Interviewer: What is the target, and where does the binder sit?

Designer: The target is a DUF6873 domain-containing protein from an Omnitrophica bacterium. The binder, a nanobody, is modelled against a largely hydrophobic patch of strands and loops. All the structures here are computational predictions, and each outcome is an assessment of the predicted interface rather than a measurement.

Interviewer: The target sequence is: MENNIENIRARHMRVNQGYVKCSIIPVDDRRIITSDKGIKTAWEKAGGIALFVRPGNIKLPGYKTGFIGGTAGVTDKQVLFAGNLRMHPDAKAIRNFIKKSGKGIVELYNGPLYDVGTILLSKA

The starting nanobody, numbered sequentially rather than by an antibody scheme, is: DVQLVESGGGLVQAGGSLGLSCAASGTTSNFIAMGWYRQAPGKQREMVATSFRRGGTVYADSAKGRFTISRDNAKNTVYLQMNSLKPEDTAVYYCNYASVDSSGRLEQYWGQGTQVTVSS

How do they meet?

Designer: In the binder's CDR2, Phe52 lies against target Ala82, Leu108, Val116 and Ile119. In CDR3, the backbones of Gly104 and Leu106 hydrogen-bond to target Thr75 and Gln78, respectively, while framework residues Tyr37 and Met47 meet target Tyr109. Each mutant is compared with the parent sequence, meaning the best design so far.

Interviewer: What does Phe52→Leu do in the binder?

Designer: Computed binding goes down. Phenylalanine reaches target Ala82, Leu108, Val116 and Ile119, and the smaller leucine may fill that space less well. The mutant cannot be placed reliably, so its contacts are unknown.

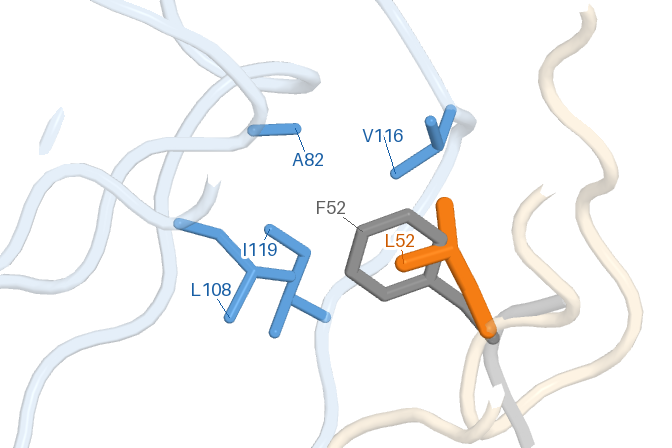
Phe52→Leu overlaid on the parent pose, with the old side chain gray, the new one orange, and target Ala82, Leu108, Val116 and Ile119 blue. Dashes in these pictures mark polar contacts in a single prediction; the text counts only contacts that most of the models share.

Interviewer: And Asn30→Leu, in CDR1?

Designer: It ranks about the same, so the parent sequence stays. Asparagine has no steady target contact and leucine only grazes target Ser122, which suggests there is little here for a hydrophobic group to cover.

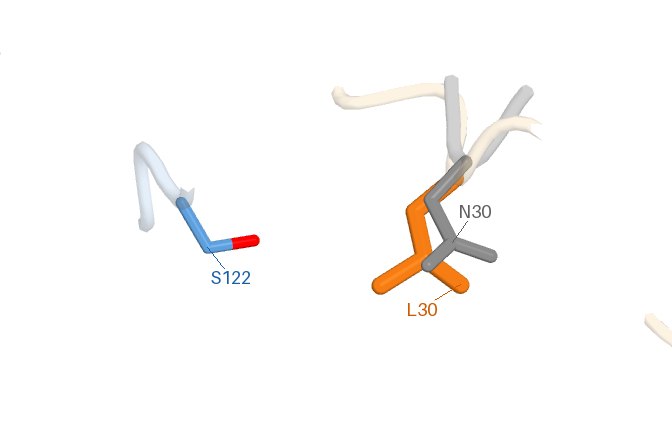
Asn30→Leu beside target Ser122.

Interviewer: What about Phe52→Ile together with Leu106→Gln?

Designer: The pair scores below the parent sequence and yields no dependable pose. It removes the CDR2 ring and puts a polar amide where binder Leu106 meets target Leu80 and Val106. Either substitution could cost hydrophobic contact, and their effects cannot be separated.

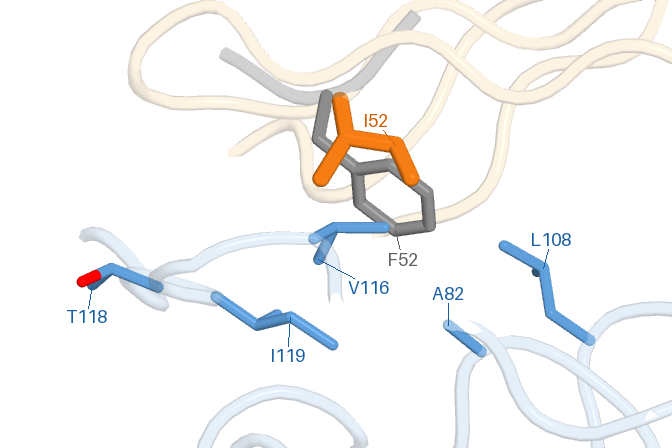
Phe52→Ile overlaid on the parent pose, with target Ala82, Leu108, Val116, Thr118 and Ile119.

Interviewer: How does Gln108→Asn, in CDR3, fare?

Designer: It is predicted to weaken binding sharply. Binder Gln108 only brushes target Leu108, yet with a side chain one carbon shorter, the nanobody's placement becomes uncertain. The contacts do not explain so large a loss.

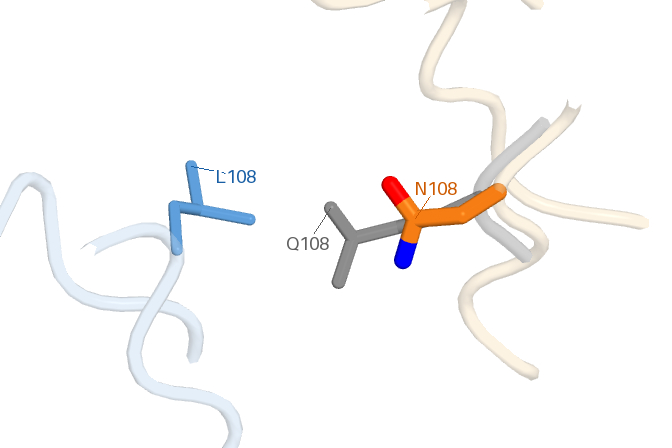
Binder Gln108→Asn near target Leu108.

Interviewer: What happens with Arg105→Trp, in the same loop?

Designer: Computed binding goes up, and this mutant becomes the parent sequence. Arginine hardly reaches target Lys77 and Gln78, whereas tryptophan rests against both. Its broad ring probably covers their side-chain carbons, and removing a positive charge beside the lysine may also help.

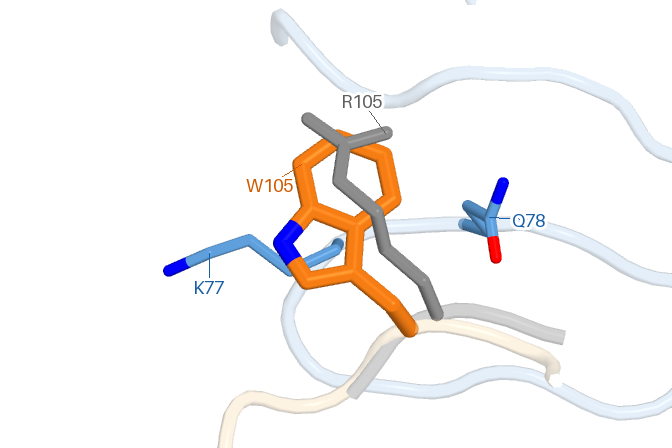
Arg105→Trp with target Lys77 and Gln78.

Interviewer: And Val58→Trp, in CDR2?

Designer: That ranks far worse. Valine sits against target Tyr109 and Tyr114, where a much bulkier ring may not fit. Crowding is only an inference, since the mutant has no trustworthy pose.

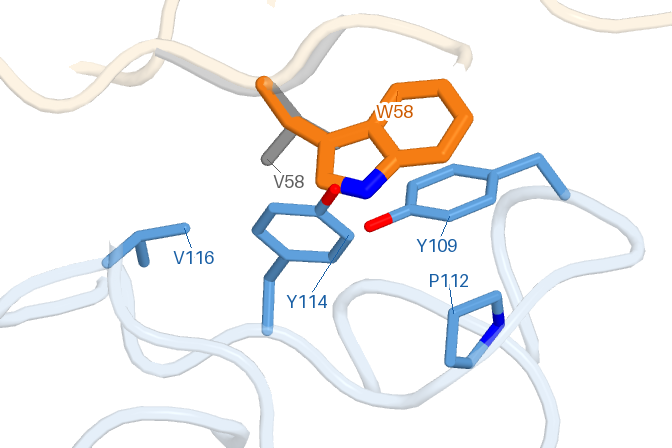
Val58→Trp overlaid on the parent pose, with target Tyr109, Pro112, Tyr114 and Val116.

Interviewer: What comes of combining Asp101→Asn and Leu106→Glu in CDR3?

Designer: Together they are predicted to destabilize the complex greatly, and no reliable arrangement emerges. Binder Asp101 only skims target Ala124, while Leu106 lies on target Leu80 and Val106. A charge against that nonpolar surface is the likelier cause, though neither substitution appears alone.

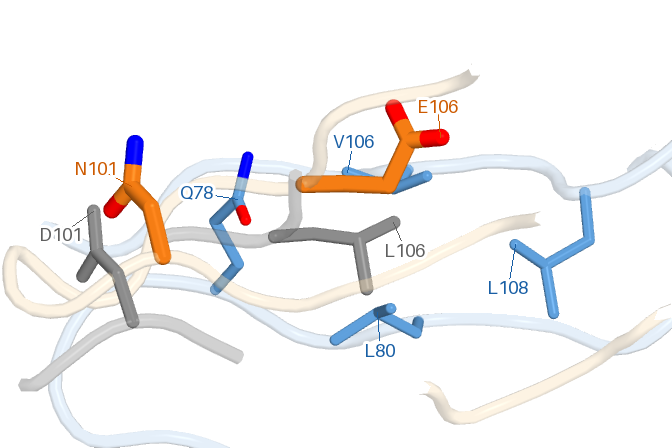
The Leu106→Glu and Asp101→Asn mutant, with target Gln78, Leu80, Val106 and Leu108.

Interviewer: What about Asp101→Leu?

Designer: Computed binding is essentially unchanged, and Asp101 stays. Leucine lightly touches target Lys123 as well as Ala124, so the position seems peripheral. Binder Val100 gains contact with target Lys123, and binder Leu106 with target Gln78, without evident benefit.

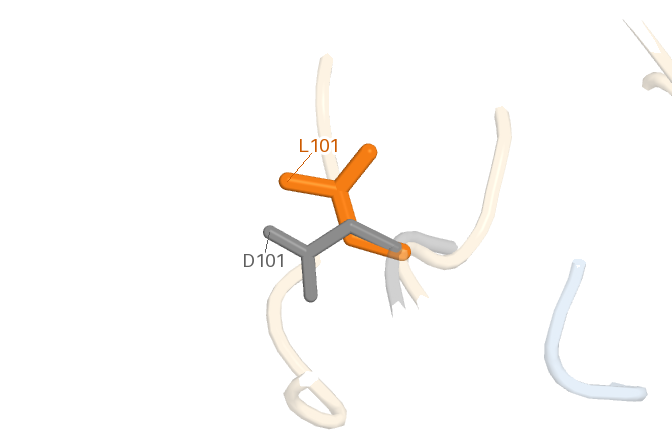
Asp101→Leu, with no target residue close enough to draw.

Interviewer: Back in CDR2, what does Arg54→His do?

Designer: It is predicted to strengthen binding and is carried forward. Both side chains lie against target Leu120, so the contacts offer no clear explanation. A compact, mostly neutral ring may suit that hydrophobic neighbor better than a long, charged chain.

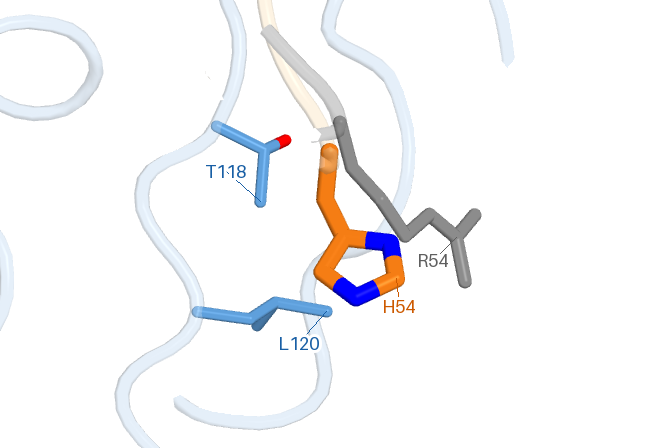
Arg54→His with target Thr118 and Leu120.

Interviewer: And Ala33→Ser, in CDR1?

Designer: This scores above the parent sequence and replaces it. Alanine grazes target Leu108, and serine has no steady target contact, but binder Leu106 now reaches that same leucine. The benefit may therefore be indirect, through a small adjustment of the loops.

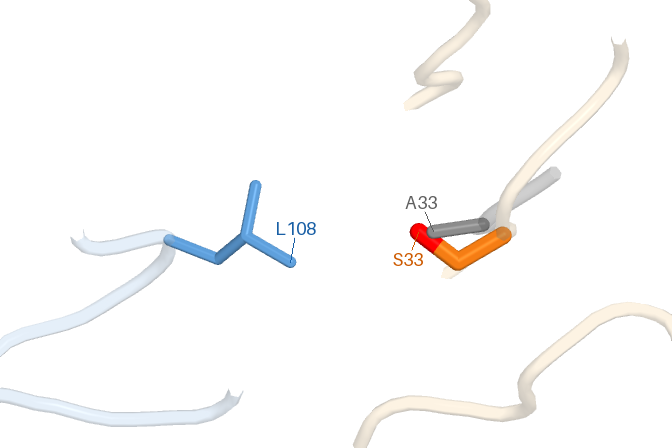
Ala33→Ser near target Leu108.

Interviewer: How does Asn30→Pro compare?

Designer: It scores level with the parent sequence and is not kept. Asparagine by now brushes target Ser122, while proline makes no lasting contact. As with leucine here, the result suggests that this side chain contributes little.

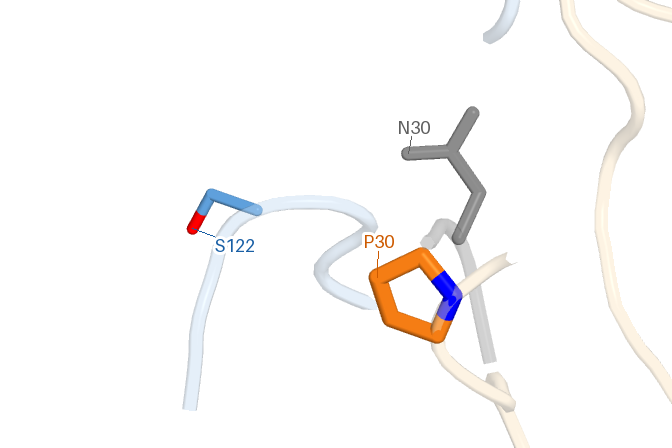
Asn30→Pro beside target Ser122.

Interviewer: What about Phe52→Val?

Designer: Computed binding drops steeply, and the pose is uncertain. Valine is probably too short to span target Ala82, Leu108, Val116 and Ile119 as the ring does. Alongside the leucine mutant and the pair containing isoleucine, this suggests that size and shape matter here as well as hydrophobicity.

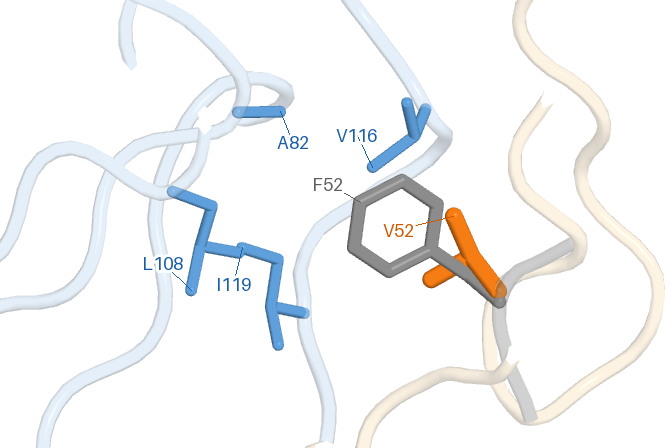
Phe52→Val overlaid on the parent pose, with target Ala82, Leu108, Val116 and Ile119.

Interviewer: What is the effect of Val100→Lys, in CDR3?

Designer: The mutant ranks worse. Lysine keeps valine's contact with target Thr75, and binder Ile32 gains one with target Leu80, but binder Leu106 loses contact with target Leu108. That loss, or the added charge near a hydrophobic surface, could be responsible.

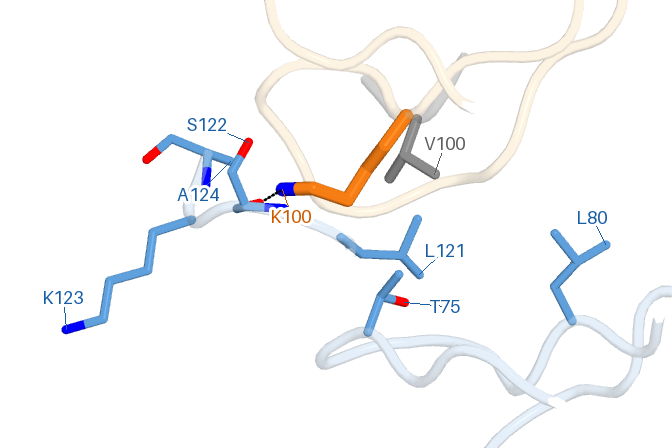
Val100→Lys with target Thr75, Leu80, Leu121, Ser122, Lys123 and Ala124.

Interviewer: And Thr50→Met, in CDR2?

Designer: Predicted binding holds steady, so Thr50 remains. Threonine has no consistent target contact, while the longer methionine reaches target Tyr109. The nanobody's framework already meets that ring, so perhaps another neighbor adds little.

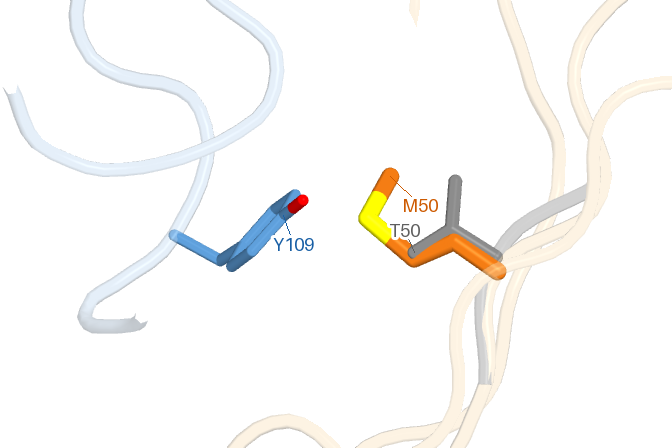
Thr50→Met beside target Tyr109.

Interviewer: What does Gly56→Asn do in that loop?

Designer: It makes no appreciable difference to the ranking, and glycine stays. Where glycine skims target Val116, asparagine leans on it and hydrogen-bonds to its backbone. Binder His54 also gains target Leu121, but Phe52 loses target Ile119, so the gains and the loss may cancel.

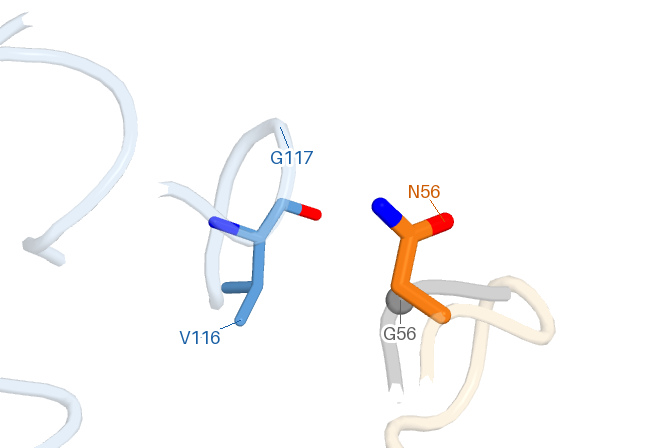
Gly56→Asn with target Val116 and Gly117.

Interviewer: What about Ala98→Leu with Leu106→Tyr, both in CDR3?

Designer: They are predicted to stabilize the complex, and both are kept. Ala98 has no steady contact, whereas Leu98 reaches target Leu80 and Leu108. Binder Tyr106 retains the backbone hydrogen bond to target Gln78 and the contacts with Leu80 and Val106. It gives up target Leu108, but lies against Thr75 and Gln78 and hydrogen-bonds to the backbone of Gly73.

The pose also shifts: binder His54 meets target Leu121, binder Gly55 forms a backbone-to-backbone hydrogen bond with target Thr118, and binder Val100 leaves target Thr75. Fuller coverage of the patch plausibly explains the gain, but neither substitution can be credited alone.

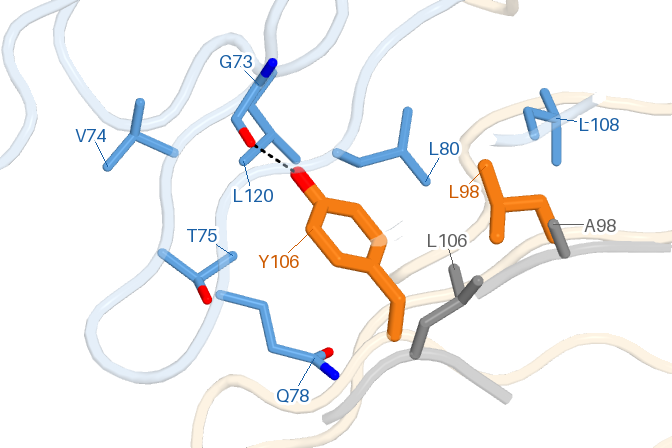
Leu106→Tyr and Ala98→Leu with target Gly73, Val74, Thr75, Gln78, Leu80, Leu108 and Leu120.

Interviewer: Which design is best overall?

Designer: The one carrying Ala33→Ser, Arg54→His, Ala98→Leu, Arg105→Trp and Leu106→Tyr. It ranks far better than the start, and its interface is predicted with confidence.

Its sequence is: DVQLVESGGGLVQAGGSLGLSCAASGTTSNFISMGWYRQAPGKQREMVATSFRHGGTVYADSAKGRFTISRDNAKNTVYLQMNSLKPEDTAVYYCNYLSVDSSGWYEQYWGQGTQVTVSS

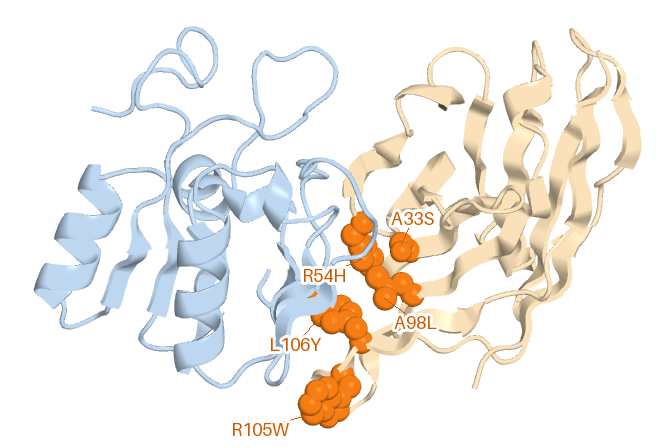
The whole final complex, with the target pale blue, the binder pale orange, and side chains that differ from the start as orange spheres.

Interviewer: So what does this target want from a binder?

Designer: The predictions favor hydrophobic coverage edged with backbone hydrogen bonds. In CDR2, that means the aromatic Phe52 against target Ala82, Leu108, Val116 and Ile119, histidine over arginine at 54, and a compact Val58 beside target Tyr114. In CDR3, they favor the broad ring of Trp105 along target Lys77 and Gln78, and Leu98 paired with Tyr106 around target Leu80. Binder Ser33 seems to help indirectly. Framework Tyr37 and Met47 cover target Tyr109, though neither is varied, and binder Gly55, Gly56 and Gly104 supply backbone hydrogen bonds.

On the binder, the predictions argue against smaller aliphatic residues at 52, tryptophan at 58, lysine at 100 and shortening Gln108. Glutamine and glutamate at 106 also look unfavorable, although that evidence comes only from double mutants. The substitutions at 30, 50, 56 and 101 bring no clear gain, so an added contact alone is no reason to expect stronger binding.